The starting design was a 63-residue minibinder that laid its beta sheet against L-rhamnose mutarotase from the Terrabacteria group, with its fourth strand running alongside a strand of the target.

The target sequence: MSVKPGYEEEYKRRHDEIWPEMLEALQRAGARNYSIFRHGTQLFAYLETDDFERMAKTLAADPVNQRWQQWMAEIMTQEIDPQTQWPPLLPEMFHMD

The starting binder: SNRRVRTFRFKVDGETIVAIVIEVDGKKTAEFFVLDDEEAEELAAAVPTDDSDPNAVFLPYPI

Modelled complex:
Amino acid sequence: MSVKPGYEEEYKRRHDEIWPEMLEALQRAGARNYSIFRHGTQLFAYLETDDFERMAKTLAADPVNQRWQQWMAEIMTQEIDPQTQWPPLLPEMFHMD
Amino acid sequence: SNRRVRTFRFKVDGETIVAIVIEVDGKKTAEFFVLDDEEAEELAAAVPTDDSDPNAVFLPYPI
């Protein structure tokens, strides 16, 4: 999944201002040490969790996460923006302890 | 100091990507390399990964 071209800073702003209830939803689902990185428009995530399948099911059913995903969809795309060169260090778009 | 290094390897459109995630005192940085298979093997061998954390996940999409 990717951010729409030209929306990279908006993606970061929305995560810098993440809804407190969305942060709580991630914590309740068991996500820890969660960071999002960007290369071009492509997004990558690192996280830690005791049970990934349970976390994913919990989030899929969570009304706060459903509203968050619907809102974020406005600036996201499934299209891949080809990159001809990868920088060695990618910008972090989000972090949660 | 608390330092952890994890290496992840995956393919995108036939390209091998190696991600090195370095955490120092709770702060993470990630470096990404596009490599051929031999280069990826050499990098993975040269950068030890902390296998004591089986719960770490790296995804080509946010959750």
């Amino acid at each position: 999944m990717s951010v729409k071209p030209g929306y990279e800073e908006e993606y970061k702003r929305r995560h810098d201002e993440i809804w407190p209830e969305m942060l709580e939803a991630l914590q309740r689902a068991g996500a820890r040490n969660y960071s999002i990185f960007r290369h071009g428009t492509q997004l990558f995530a690192y996280l830690e969790t005791d049970d990934f399948e349970r976390m994913a099911k919990t989030l899929a059913a969570d009304p706060v996460n459903q509203r968050w995903q619907q809102w974020m969809a406005e600036i996201m795309t499934q299209e891949i923006d080809p990159q001809t060169q990868w920088p060695p260090l990618l910008p972090e778009m989000f972090h949660m302890d | 100091s608390n330092r952890r290094v994890r290496t992840f390897r995956f393919k995108v459109d036939g390209e091998t990507i190696v991600a090195i995630v370095i955490e120092v005192d709770g702060k993470k940085t990630a470096e990404f390399f596009v490599l051929d298979d031999e280069e990826a093997e050499e990098l993975a061998a040269a950068v030890p990964t902390d296998d004591s954390d089986p719960n770490a996940v790296f995804l080509p999409y946010p959750i």

Every structure and every change in binding here came from computation, and none was measured.

Binder residues V57 and L59 paired backbones with target L47 and A45, while binder F8, F10 and F58 covered the rings of target F44 and Y46. Binder K28 hydrogen-bonded to target N33, S35 and H95, and the binder's terminal I63 rested among target Y34, L47 and M55. From here on, residues belong to the binder unless marked as the target's. A script made each candidate by editing the reference, meaning the best design so far, which at first was the starting design.

The first candidate carried N55Y/F58V/L59W, and as a result predicted affinity fell sharply. N55 had paired with target T49, F58 had lain on target F44 and Y46, and L59 had touched target F52. The candidate had no reliable pose. Removing one ring while adding bulk beside it may have spoiled the fit of the fourth strand.

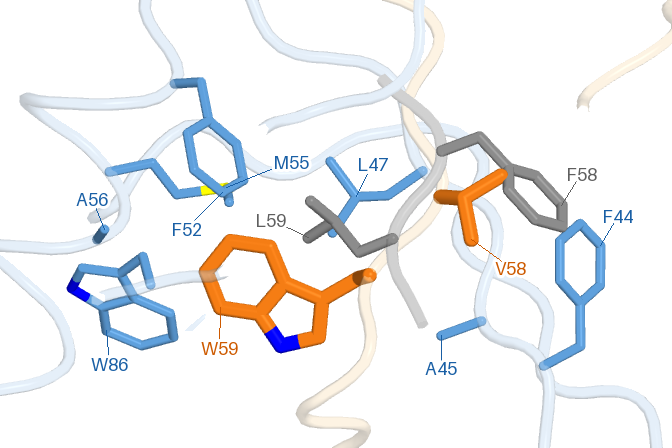
L59W and F58V near target F44, A45, L47 and F52, with old side chains in gray, new ones in orange and target residues in blue. Dashes in these pictures mark polar contacts in a single prediction; the discussion ignores those that don't recur across predictions.

For V12L/D13E/I63L, the direction of predicted binding was upward. Positions 12 and 13 had made no lasting contact, but now L12 met target Q42 and F44, and E13 met target I80. L63 kept the isoleucine's contacts and also reached target L26 and L59. Broader nonpolar contact plausibly helped, and this candidate became the reference.

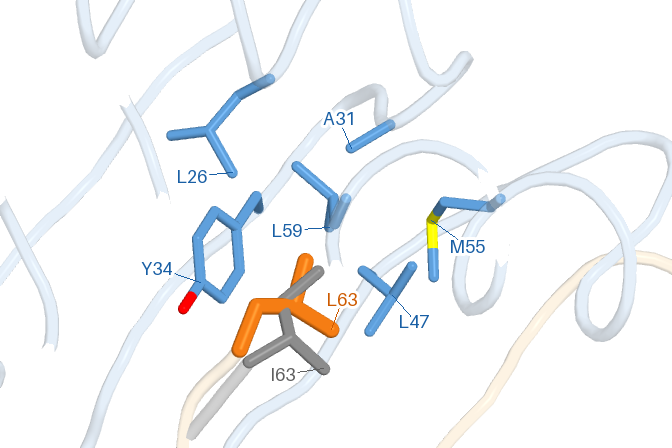
I63L among target L26, Y34, L47, M55 and L59.

Computationally, the binder carrying R6A/E13G/E31D/L59A bound far less favorably than the reference. R6 had hydrogen-bonded to target Y46, while E13, E31 and L59 had touched target I80, P88 and F52, respectively. Every edit shortened a contacting side chain, which may be why no convincing complex emerged.

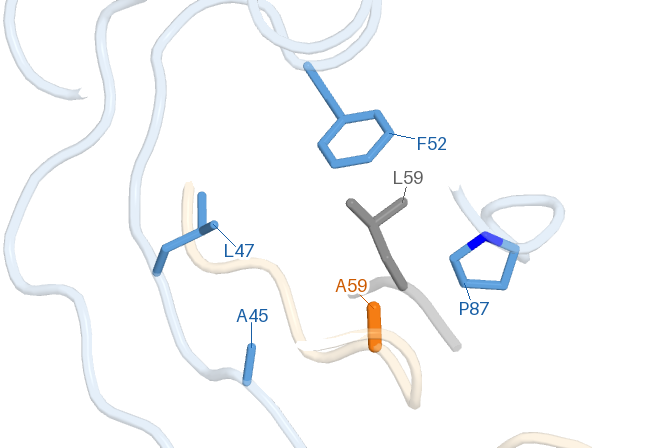
L59A beside target A45, L47 and F52.

Against the reference, R6N/F32R/V34Y/V57I likely lost on binding, by the prediction. N6 still touched target Y46 but gave up the hydrogen bond. R32 bonded to target Q42 while leaving target W86 and L90, and Y34 also left that tryptophan. I57 kept the valine's contacts. The binder shifted, and the new polar bond apparently did not repay the lost packing.

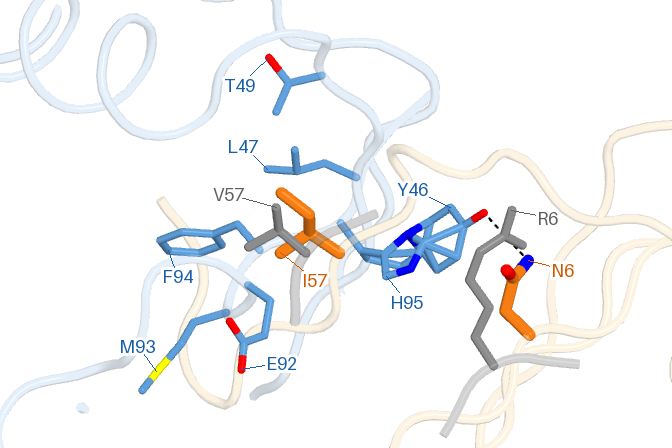
V57I and R6N with target Y46, L47 and T49.

Modelled binding with E31S/D53E/L63A worsened greatly. E31 had touched target P88, and D53 had sat near the like charge of target E48, a charge that glutamate preserved. L63 had filled the hydrophobic pocket around target Y34. Alanine probably left much of that space empty, though there was no trustworthy pose to confirm it.

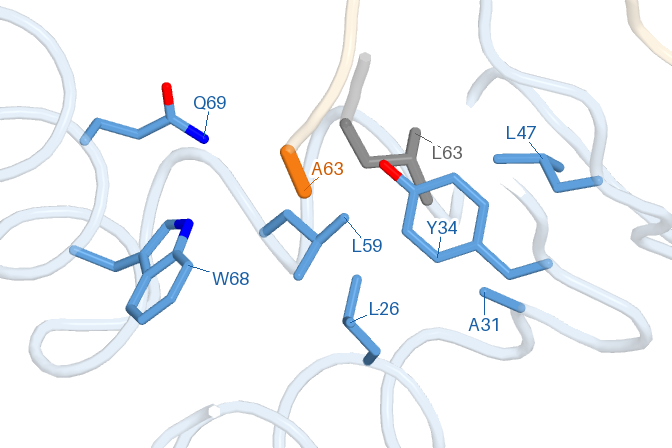
L63A amid target L26, Y34, L47 and L59.

As a result of K28Y/F58Y, predicted affinity dropped steeply. K28 had donated hydrogen bonds to target N33, S35 and H95, and F58 had nestled against target F44, A45 and Y46. The candidate could not be placed with confidence. A rigid ring may have failed to mimic the flexible lysine, or the added hydroxyl at 58 may have been costly to bury.

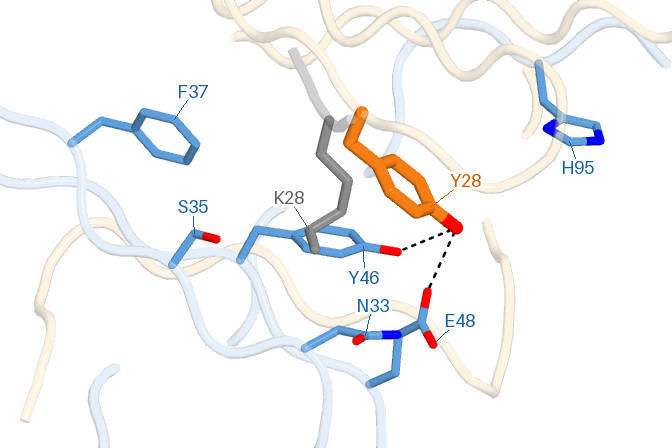
K28Y near target N33, S35, Y46 and H95.

With F10V/E13L/K28T/P60D, computed binding moved downward. V10 no longer reached target F44, and T28 only grazed the lysine's former partners. L13 stayed on target I80, but D60 lost a backbone bond to target Q42, and neighboring Y61 came unpaired from target L43. The cost seemed to be spread over several sites.

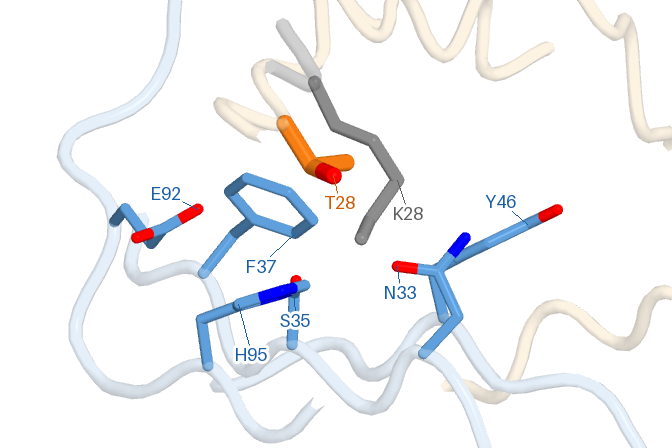
K28T with target N33, S35, F37 and Y46.

In the computation, the candidate carrying K27R/F32I/V47H/P62A bound more favorably than the reference, and replaced it. Neither R27 nor H47 made a steady contact. I32 kept target F44 but let go of target W86 and L90, while A62 kept target I36 and lost target L43 and M76. Although K28 gained packing against target S35, the contacts did not explain the improvement.

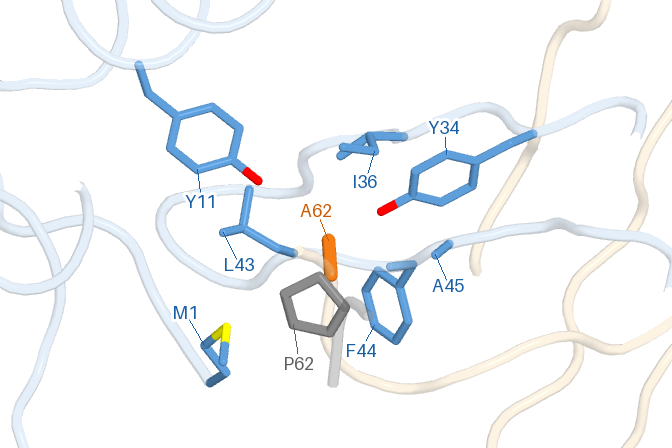
P62A near target Y34, I36 and L43.

Set against this new reference, I32V/N55F/V57I was the likely loser in predicted binding. V32 traded target F44 for target W86 and L90. F55 kept the backbone pairing with target T49, but exchanged a hydrogen bond to target D50 for simple packing, perhaps a poor bargain beside a carboxylate. I57 again made the same contacts as valine, and L63 slipped off target Y34.

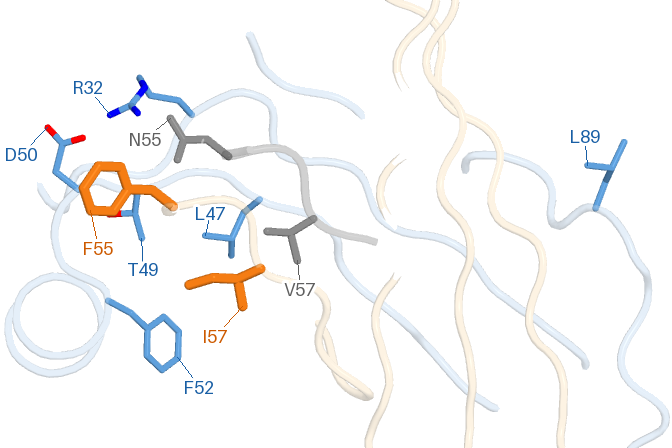
V57I and N55F alongside target L47, T49, D50 and F52.

Expected binding with R6G/A44R/A56E became much worse, and the pose was uncertain. R6 had engaged target Y46 and formed a salt bridge with target E48, A56 had sat against the same tyrosine, and A44 had made no stable contact. Removing a positive charge and adding a negative one near that glutamate plausibly hurt.

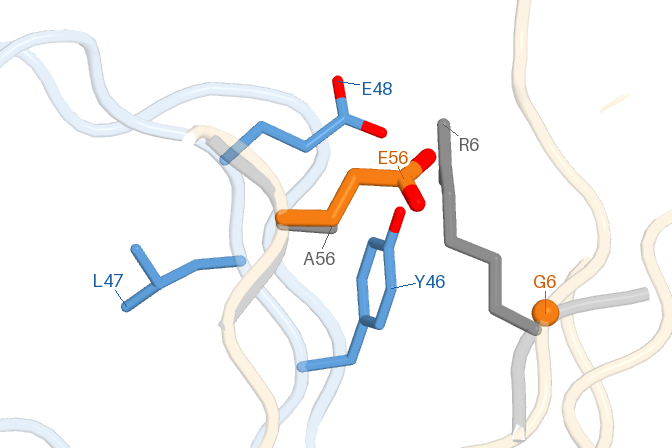
A56E and R6G, laid onto the earlier design's pose, by target Y46, L47 and E48.

The edits K28I/F58N brought a large decrease in predicted affinity. Isoleucine could not supply the lysine's side-chain hydrogen bonds to target N33 and S35, and asparagine put a small amide where a ring had covered target F44, A45 and Y46. No dependable pose resulted, and either mismatch could have been responsible.

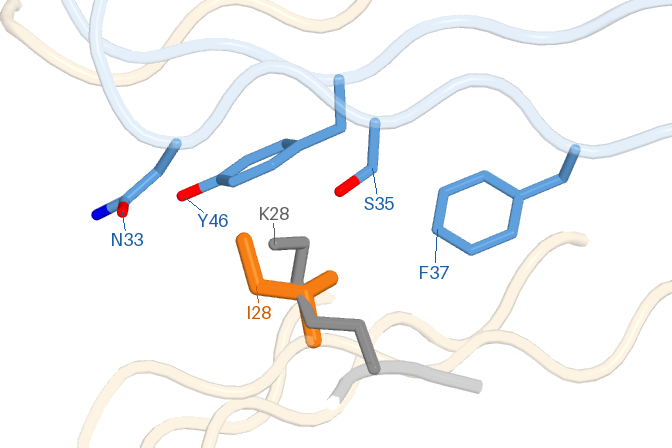
K28I beside target N33, S35, F37 and Y46.

For R4V/K28I/D51L/S52Q, predicted binding headed steeply downward. V4 lost the salt bridge to target E48, and I28 still lay on target F37 and Y46 but made no hydrogen bonds. Positions 51 and 52 stayed out of contact. The binder moved and E23 lost its bond to target N33, suggesting that these polar links had helped hold the sheet in place.

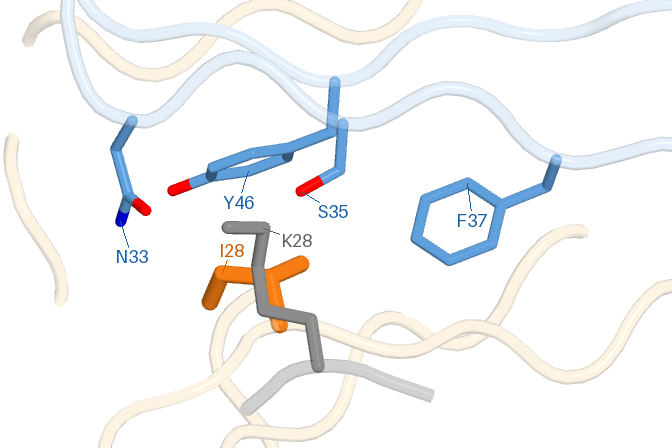
K28I with target F37 and Y46, as well as target N33 and S35.

As modelled, the binder carrying F33Y/A44I bound better than the reference. Y33 rested on target P87, which the phenylalanine had not steadily touched, while position 44, in the helix, remained out of contact. Elsewhere, R27 gained a salt bridge to target E92, and K28 paired with that residue's backbone. A more closely engaged third strand may have explained the gain, and both edits were carried forward.

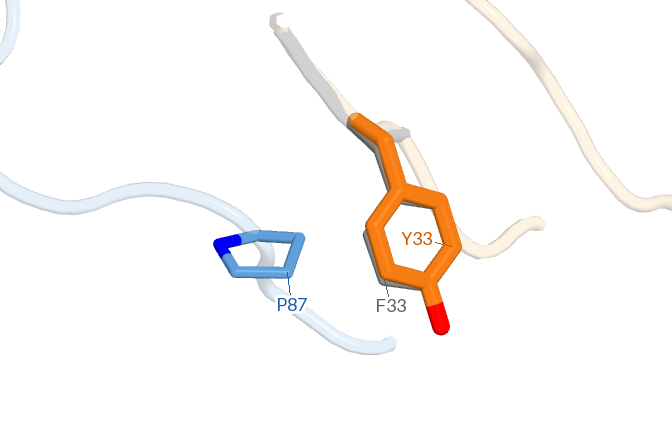
F33Y next to target P87, with the old binder laid onto the new pose.

Against that reference, F8Y/E23D/L63Q was predicted to lose on binding by a wide margin. Y8 scarcely kept its contact with target Y46, and the shorter D23 no longer reached target N33. Q63 gave up the leucine's hydrophobic packing and lay against target W86, as might happen to an amide in a greasy pocket. The whole binder also shifted.

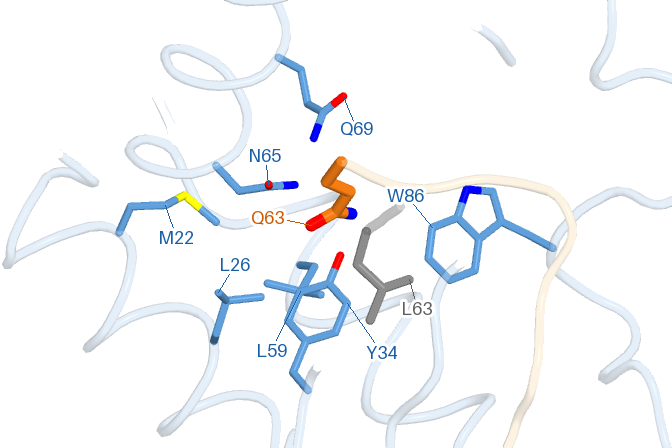
L63Q with target L26, Y34, L59 and W86, the old binder laid onto the new pose.

Computed binding with E31V/L59Y/P60M deteriorated badly. E31 had touched target L89, L59 had paired with target A45 and leaned on target F52, and P60 had sat on target F44. Without a credible pose the cause stayed unclear, but extra bulk and the loss of proline's rigidity may have disturbed the end of the strand.

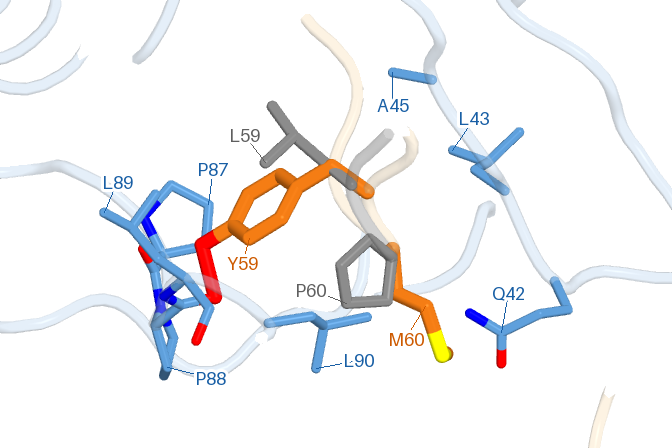
L59Y and P60M near target Q42, L43, A45 and L89.

As a result of E23Q/E31A, predicted affinity decreased greatly. Q23 kept the hydrogen bond to target N33 and removed a like charge near target E48, which looked harmless. A31, however, lost target L89, and the links from R27 and K28 to target E92 disappeared. Loosening of the third strand may have outweighed the gains, which included a salt bridge from R6 to target E48.

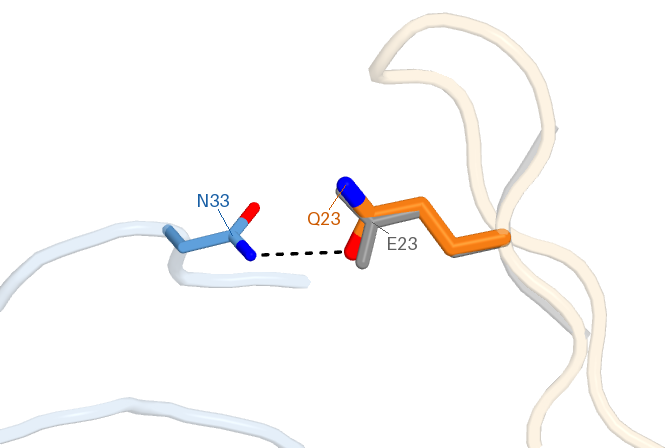
E23Q beside target N33, with the old binder laid onto the new pose.

With L12N/F58D/L63Q, the direction of modelled binding was sharply downward. L12 had only brushed target Q42, but F58 had covered target F37, F44, A45 and Y46, and L63 had occupied the pocket at target Y34. No well-defined complex formed, consistent with the cost of putting charged or polar groups on nonpolar surfaces.

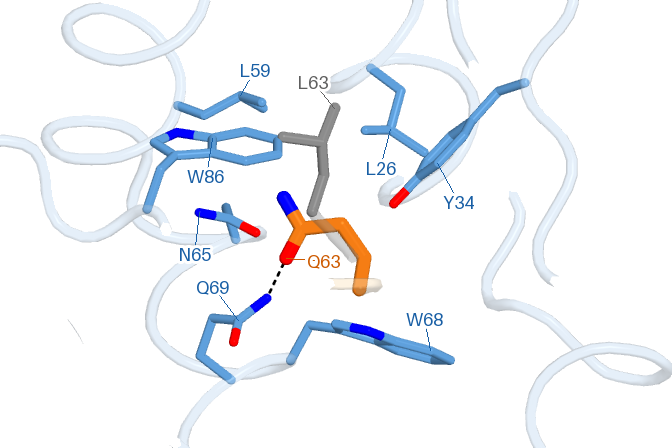
L63Q among target L26, Y34, L59 and W68.

Computationally, the binder carrying F10L/E13L/I32F bound about as well as the reference, which was kept. L10 nearly lost target F44, while L13 added target P82 to its contact with target I80, and F32 regained target W86 and L90. Packing gained and packing lost appeared to cancel.

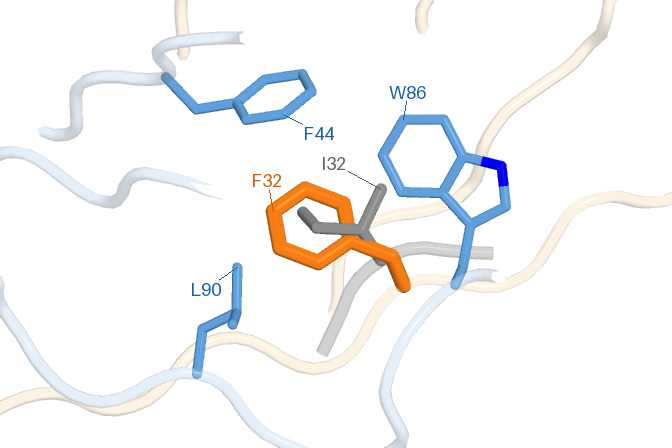
I32F against target F44, W86 and L90.

The best design overall was therefore the one that combined V12L/D13E/I63L, K27R/F32I/V47H/P62A and F33Y/A44I. It was predicted to bind far better than the starting design, with a confidently modelled interface.

Its sequence: SNRRVRTFRFKLEGETIVAIVIEVDGRKTAEIYVLDDEEAEELIAAHPTDDSDPNAVFLPYAL

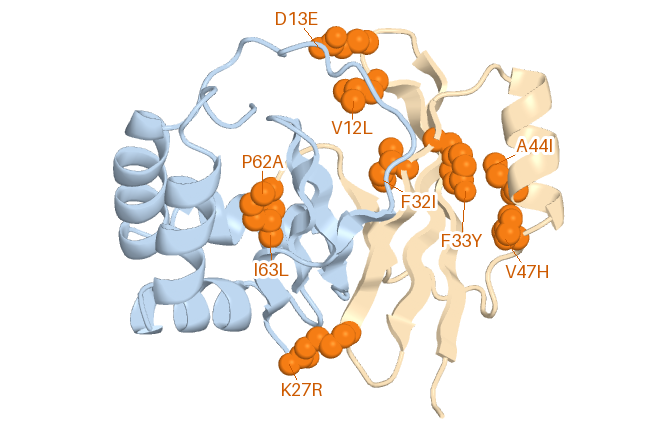
The whole final complex, with the target in pale blue, the binder in pale orange and side chains that differ from the start as orange spheres.

The predictions favored a binder whose backbone, at positions 55, 57, 59 and 61, paired with target T49, L47, A45 and L43. Around that pairing they favored phenylalanines at 8 and 58 over the target's aromatic patch, hydrophobic residues at 10 and 32 by target F44, and leucine at 63 in the pocket lined by target L26, Y34, L47 and M55. The polar edge suited positive side chains, with R4 facing target E48, R6 on target Y46, R27 at target E92, and K28 bonding to target N33, S35 and H95. E31 and Y33 extended the contact along target L89 and P87.

The predictions disfavored candidates that replaced R6, K28, E31, F58 or L59, or that put a small or polar residue at 63. Because every candidate combined several edits, these preferences remained inferences from recurring patterns. The designs that advanced all left those residues in place, kept position 63 large and hydrophobic, and adjusted the contacts around them.